Side-chain replacements in a minibinder against D-dopachrome decarboxylase

A phenylalanine projecting from a helix marks the site on D-dopachrome decarboxylase considered here, with a β-strand and several loops nearby. The binder is an 88-residue miniprotein. All structures, and all verdicts on whether a replacement strengthens, weakens or maintains binding, are computed rather than measured.

Target sequence: MPFVELDTNLPAGRVPAGLEKRLCAATAAILSKPEDRVNVTLRPGLAMAVNGSTDPCAQLIISSIGVVGTAEENRGHSARFFEFLTKEMGLGQDRVPSEAPRRVRE

Starting binder sequence: SNWRIVLRLPPPFPSDGVEMEYIAKAFDKNGNILEEKSFISNKSIAEAVDDLLDEFYSKFDVKDIKKVQLIGRDKKGRFSIAIFERLN

Predicted structure:
Amino acid sequence: MPFVELDTNLPAGRVPAGLEKRLCAATAAILSKPEDRVNVTLRPGLAMAVNGSTDPCAQLIISSIGVVGTAEENRGHSARFFEFLTKEMGLGQDRVPSEAPRRVRE
Amino acid sequence: SNWRIVLRLPPPFPSDGVEMEYIAKAFDKNGNILEEKSFISNKSIAEAVDDLLDEFYSKFDVKDIKKVQLIGRDKKGRFSIAIFERLN
């Protein structure tokens, strides 16, 4: 059963409406779990410091009990969660799609 | 086994070819550093942590690694953090 916690110092009015339900759906898709088995808690407006900075930030914590896949099965989960957070919250976003301008691309 | 993934993300920013300076650490269950390295990469911290996990799991038994931590900083001083931690 996945437990998902999303903490942010963004005020509640800056967090997209319905984010907790979309995070349930995203977690279910990423972890290949039934959506009704995903538990999401969203905590906006927190006092947070990351490496000594209080700039806008978020922390996503995903815990799964009783099932951990192989390393191969877990590959890419962090990137998919990162993509979700970037699109939803505009945090940690790097908007440069490097494959299009990559110099090593033949 | 049980796992926790922690992603801590900096503020949004426009980025044009900005490289990240990464410091990577693997810890055992007692908090000892099994390995520490630094590198420069254009990958996002989420992509870099996945590559790092592949590398460390090839060097160490998975059971010996309690936590993998990756801290990235761009040239503007913005930080990103990714942590993969076993909960068992």

Initially, the binder's first strand pairs with the target strand, with backbone hydrogen bonds from Ile5, Leu7 and Leu9 to target Ile62, Leu60 and Ala58, respectively. The target's phenylalanine, Phe82, meets binder Leu7, Leu9, Ile45 and Ala46, while binder Asp54 forms a salt bridge with target Arg75. Each step modifies the incumbent, the best binder so far.

1. Should R4Y be adopted, the target is predicted to be held more weakly. Arg4, in the binder's first strand, rests against target Ile61, whereas the tyrosine variant cannot be placed reliably. A rigid ring may fit here less well than the flexible, charged arginine, which is retained.

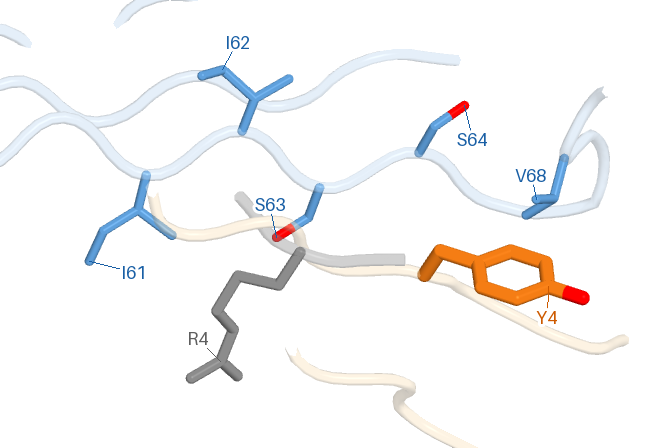
R4Y laid onto the earlier pose near target Ile61 and Ser63, with the old side chain gray, the new one orange and target residues blue. Each close-up shows one of several predicted models, with close polar atoms joined by dashes; the discussion ignores those that don't recur across predictions.

2. The I45Q variant's modelled affinity appears lower than the incumbent's. Ile45, in the binder's helix, lies against target Phe82, and glutamine yields no dependable arrangement of the complex. A polar amide is plausibly a poorer partner for the aromatic ring, and Ile45 stays.

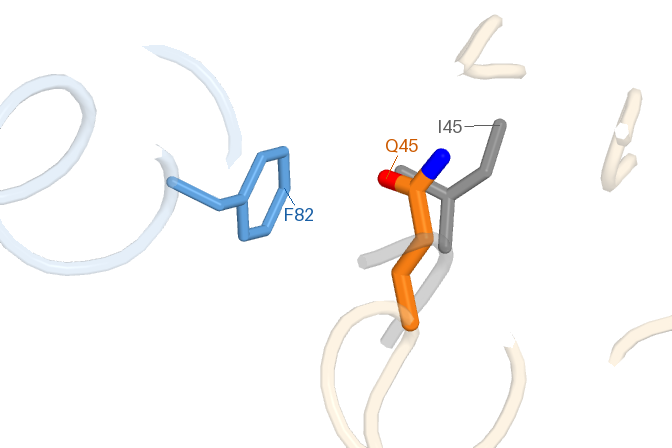
I45Q beside target Phe82.

3. Given R4L, the variant is expected to fall short of the incumbent. Although leucine might seem a natural partner for target Ile61, the binder's placement becomes uncertain. Together with step 1, this suggests that hydrophobicity cannot substitute for the length or charge of Arg4.

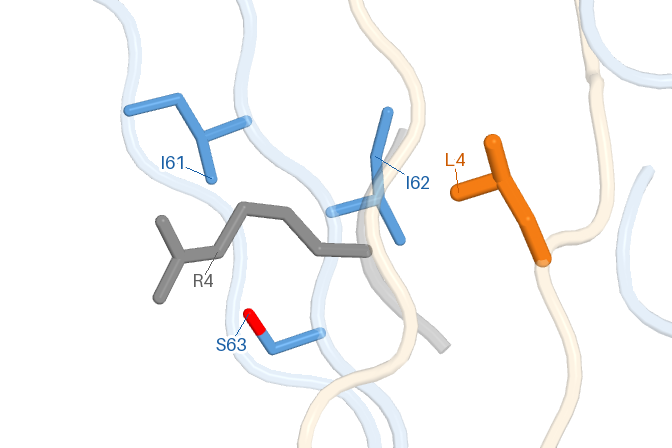
R4L laid onto the earlier pose near target Ile61, Ile62 and Ser63.

4. Against the target, P12F+E47H is predicted to perform better than the incumbent. In the loop after the binder's first strand, Pro12 touches target Gly90, whereas Phe12 meets target Gln93. In the helix, Glu47 has no lasting contact, and His47 grazes target Ala79. Binder Trp3 also gains packing against target Leu31, Ile62 and Ser64, while Leu9 loses target Leu91. Neither replacement can be credited alone, and both are carried forward.

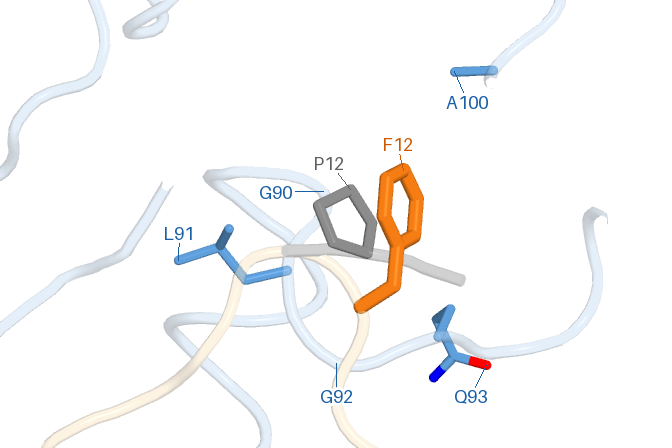
P12F near target Gly90, Leu91, Gly92 and Gln93.

5. The binder bearing L7A+D54L is computed to underperform the incumbent. Its bound position is unresolved, but the old contacts suggest two possible costs. Alanine removes most of the side chain that Leu7 sets against target Leu60 and Phe82, and leucine cannot reproduce the salt bridge from Asp54 to target Arg75. The pair is discarded.

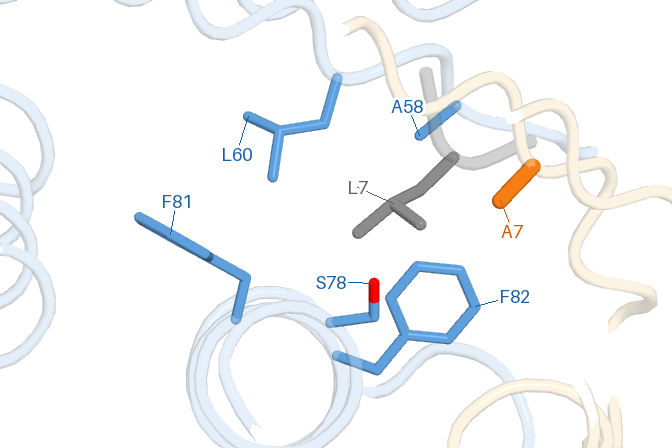
L7A among target Leu60, Phe81 and Phe82.

6. With I45Y in place, a weaker hold on the target is expected. Tyrosine still contacts target Phe82, as isoleucine does, but the binder shifts and its Ala46 loses that ring. The extra bulk may displace the helix. Since glutamine also fares worse, position 45 seems to prefer a moderately sized nonpolar residue.

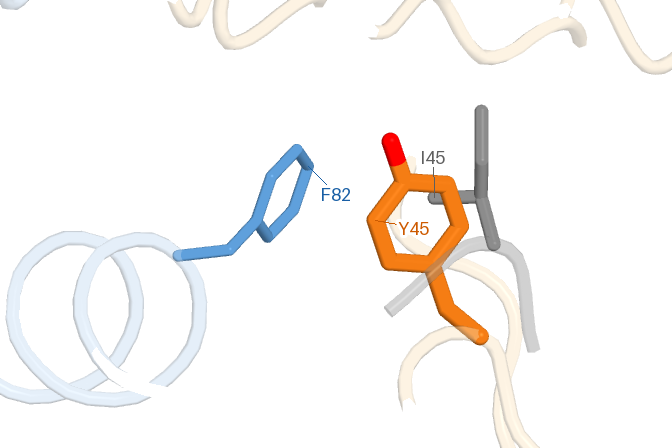
I45Y beside target Phe82, with the old binder laid onto the new pose.

7. The predicted affinity of L7I+R86K is lower than the incumbent's. Binder Leu7 nestles against target Leu60 and Phe82, while Arg86, in the last strand, only brushes target Val68. The variant has no trustworthy docked structure. Branching closer to the backbone may spoil the fit at position 7, although a contribution from lysine cannot be excluded. Neither is kept.

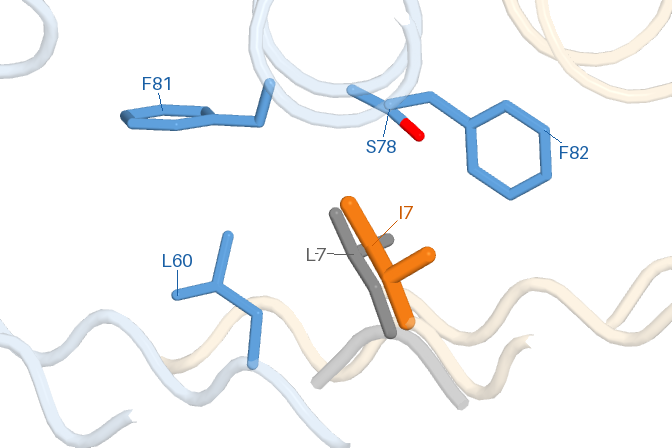
L7I among target Leu60, Ser78, Phe81 and Phe82.

8. Given P11Y, the variant is expected to surpass the incumbent. Binder Pro11 touches target Pro56 and shares a backbone hydrogen bond with target Gly92. Tyr11 keeps both, adds packing against target Leu10, Gly90 and Leu91, and hydrogen-bonds to the backbones of target Pro56 and Met89. Tyrosine offers greater reach and a backbone NH that proline lacks, and both probably help it engage the target's loops. P11Y is carried forward.

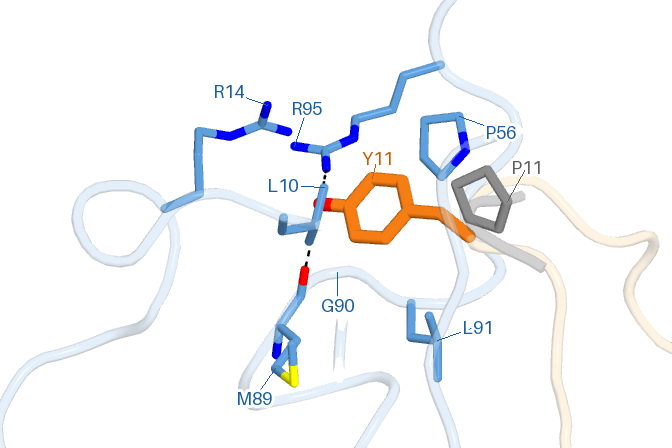
P11Y among target Leu10, Pro56, Met89, Gly90 and Leu91.

9. In the predictions, I5L performs better against the target than the incumbent. Leucine preserves the backbone hydrogen bond and packing with target Ile62, and additionally reaches target Gly76 and Ser78. Binder Leu7 and Ala46 also pick up target Ser78, although a few other contacts lapse. Branching farther from the backbone seems to let position 5 bridge the target's strand and helix. Leu5 joins the incumbent.

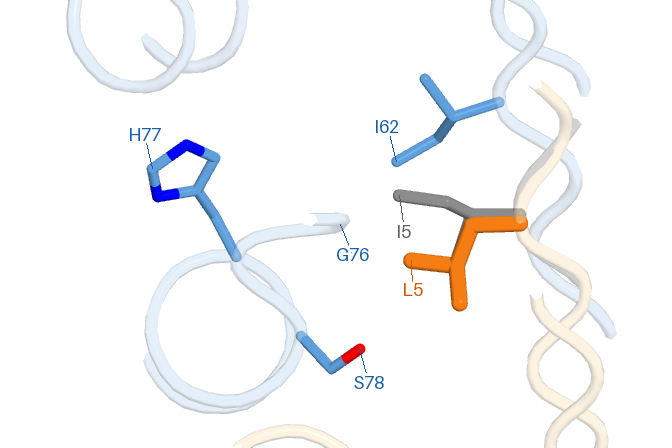
I5L near target Ile62, Gly76 and Ser78.

10. The binder bearing L53M is predicted to underperform the incumbent. Leu53, in the binder's helix, skims target Asn74 and Gly76, whereas methionine makes no persistent contact. Binder Leu7 and Ala46 lose target Ser78, but contacts also form elsewhere, so the cause is unclear. Leu53 remains.

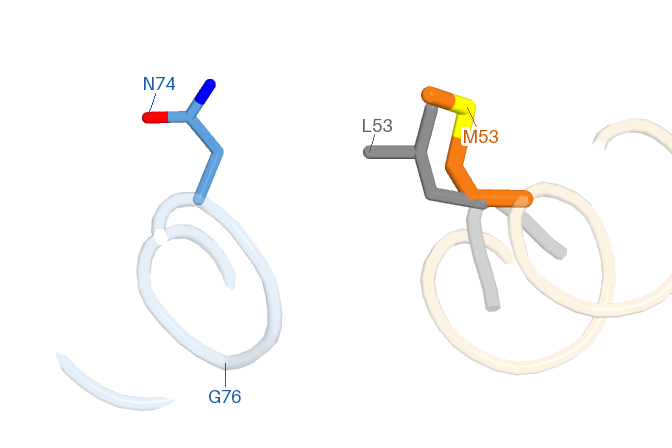
L53M near target Asn74 and Gly76.

11. Should D16E be adopted, the target is expected to be held equally tightly. Neither acid at this binder loop position engages the target steadily, and the charge is unchanged, which may explain the indifference. The incumbent keeps Asp16.

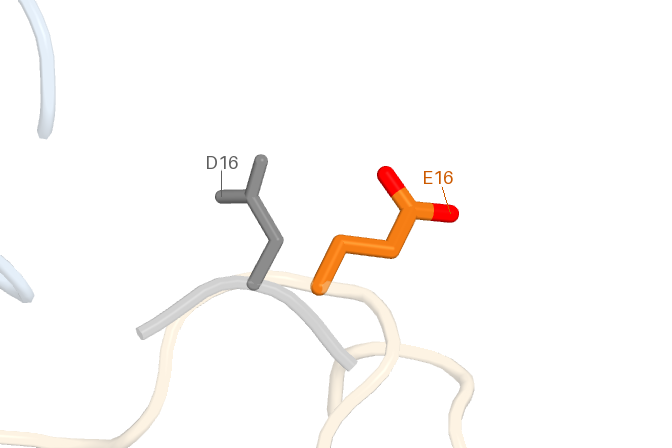
D16E, with the old binder laid onto the new pose and no target residue close enough to draw.

12. The I81E variant's computed affinity appears higher than the incumbent's. Position 81, in the binder's last strand, has no stable target contact with either side chain. Elsewhere, binder Arg8, Asp50 and Phe79 gain packing against target Gln59, Gly76 and Val50, respectively, while other contacts disappear. These exchanges do not clearly explain the gain, which may be indirect. Glu81 is carried forward.

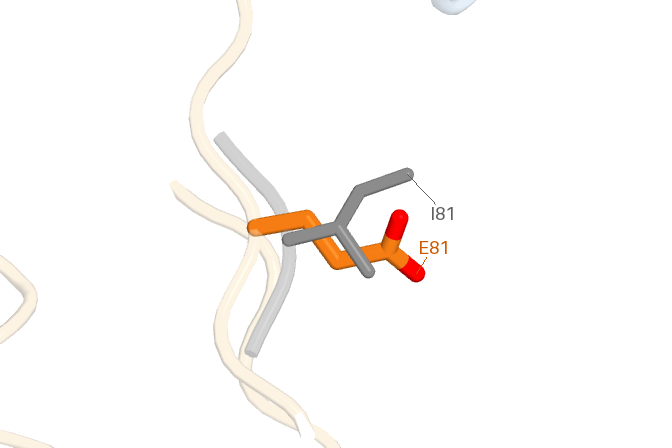
I81E, with no target residue close enough to draw.

13. Given S1G+Y11L, the variant is expected to equal the incumbent. The backbone hydrogen bond of the binder's first residue moves from target Val67 to Gly69. Leu11 gives up hydrogen bonds to target Met89 and Gly92, yet keeps the backbone bond to target Pro56 and packing against target Leu10, Pro56 and Leu91. These shared features may matter more than the aromatic ring. The incumbent is unchanged.

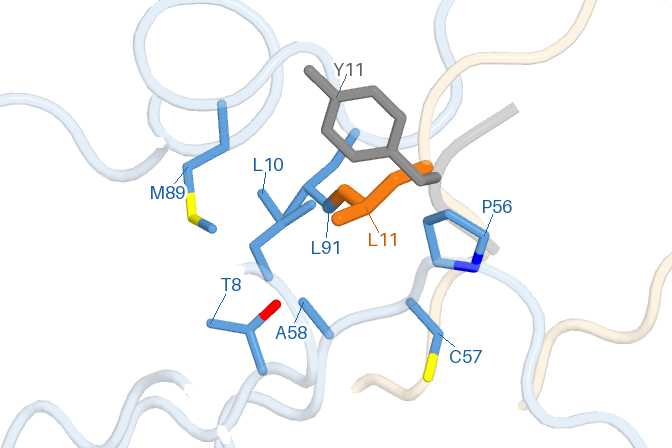
Y11L among target Leu10, Pro56, Cys57 and Leu91.

14. Against the target, N2A+F12P is modelled as performing better than the incumbent. Binder Asn2 contacts target Ile65 and hydrogen-bonds to the backbone of target Gly66, whereas Ala2 only grazes target Ser64 and Ile65. Phe12 by now has just marginal contacts, and the restored proline sits against target Gly92. Neighboring binder Phe13 trades target Leu91 and Gly92 for Ala58. Proline may suit a loop that now contains Tyr11, but the two replacements are not separated. Both are kept.

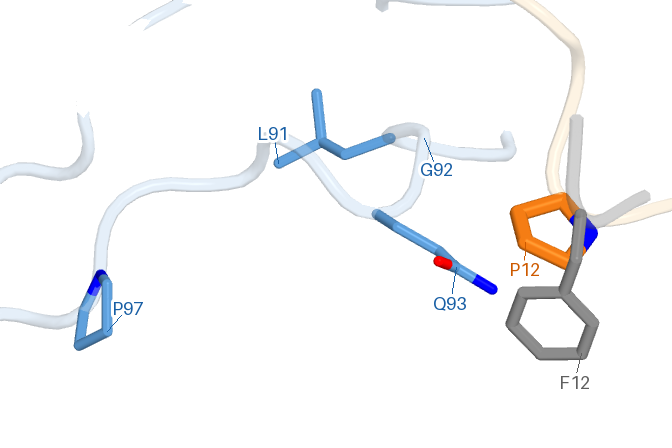
F12P near target Leu91, Gly92, Gln93 and Pro97.

15. The binder bearing G17S+A46E is expected to underperform the incumbent. Binder loop position 17 has no regular target contact in either form. Glu46 retains alanine's contacts with target Ser78 and Phe82 and adds target Ala79, but binder Ser1 and Trp3 lose interactions. A larger, charged group may sit poorly against the target helix, although serine could also disturb its loop. Neither is adopted.

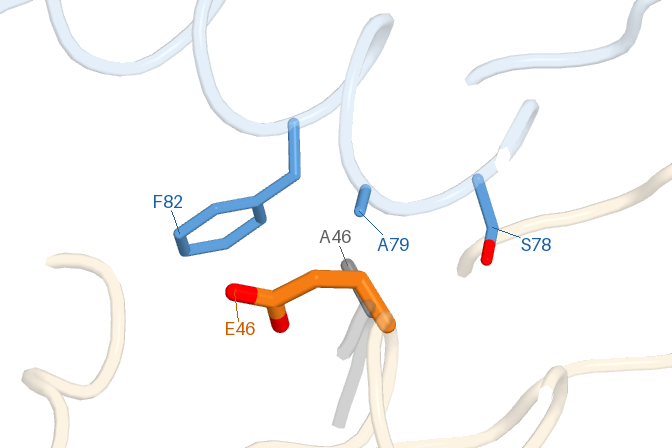
A46E beside target Ser78, Ala79 and Phe82.

16. With Y11W in place, the predicted hold on the target matches the incumbent's. Like tyrosine, tryptophan lies against target Leu10 and Pro56 and hydrogen-bonds to the backbones of target Pro56 and Met89. The larger ring seems to fill the same role without net benefit, and Tyr11 stays.

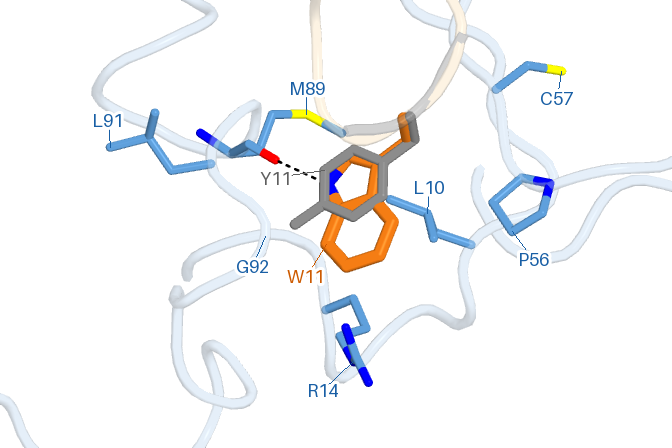
Y11W among target Leu10, Pro56, Met89 and Gly92.

17. The A46G variant's modelled affinity appears the same as the incumbent's. Glycine forfeits packing against target Ser78 and Phe82, but its backbone keeps the hydrogen bond to Ser78 and adds one to target Ala79. Binder Ile45 also regains target Phe82. These changes may offset the missing methyl group. Ala46 is retained.

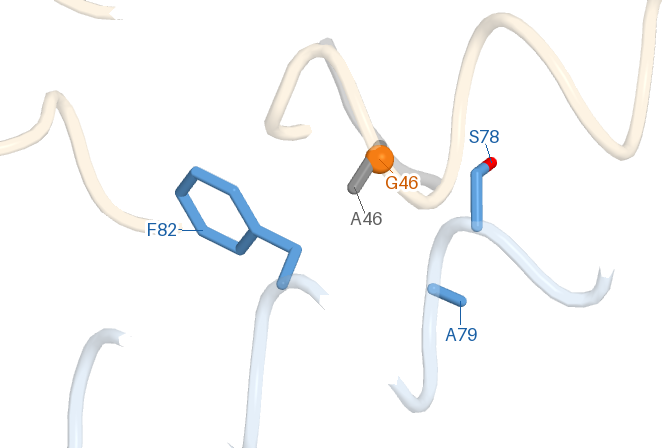
A46G beside target Ser78, Ala79 and Phe82.

The best design is that of step 14, which differs from the start by N2A+I5L+P11Y+E47H+I81E. It is predicted to bind far better than the start, and its interface is modelled with confidence.

Final binder sequence: SAWRLVLRLPYPFPSDGVEMEYIAKAFDKNGNILEEKSFISNKSIAHAVDDLLDEFYSKFDVKDIKKVQLIGRDKKGRFSEAIFERLN

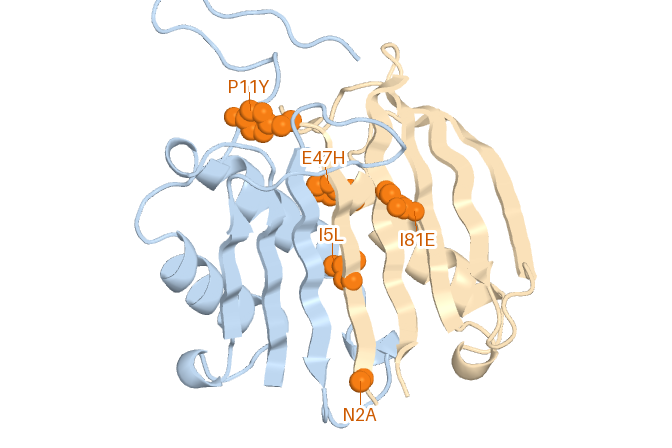
The final complex, with the target pale blue, the binder pale orange and side chains that differ from the start as orange spheres.

The predictions favor a binder strand that pairs with the target from Ala58 to Ser64 and presents hydrophobic Trp3, Leu5, Leu7 and Leu9. Leucine is preferred to isoleucine at position 5, and possibly at 7. Binder position 11 is best served by a sizable hydrophobic residue with a backbone NH available to target Pro56: tyrosine, tryptophan and apparently leucine all qualify.

Near target Phe82, the favored binder has Phe13, aliphatic Ile45 and a small residue at 46. Farther along its helix, Asp50 hydrogen-bonds to the target backbone from His77 to Ala79, while Leu53 and Asp54 meet target Arg75 through packing and a salt bridge. The predictions disfavor tyrosine or leucine in place of binder Arg4, proline at 11, glutamine or tyrosine at 45, and methionine at 53. Shrinking Leu7, removing the charge of Asp54 and placing glutamate at 46 also look unfavorable, although each is seen only alongside another replacement.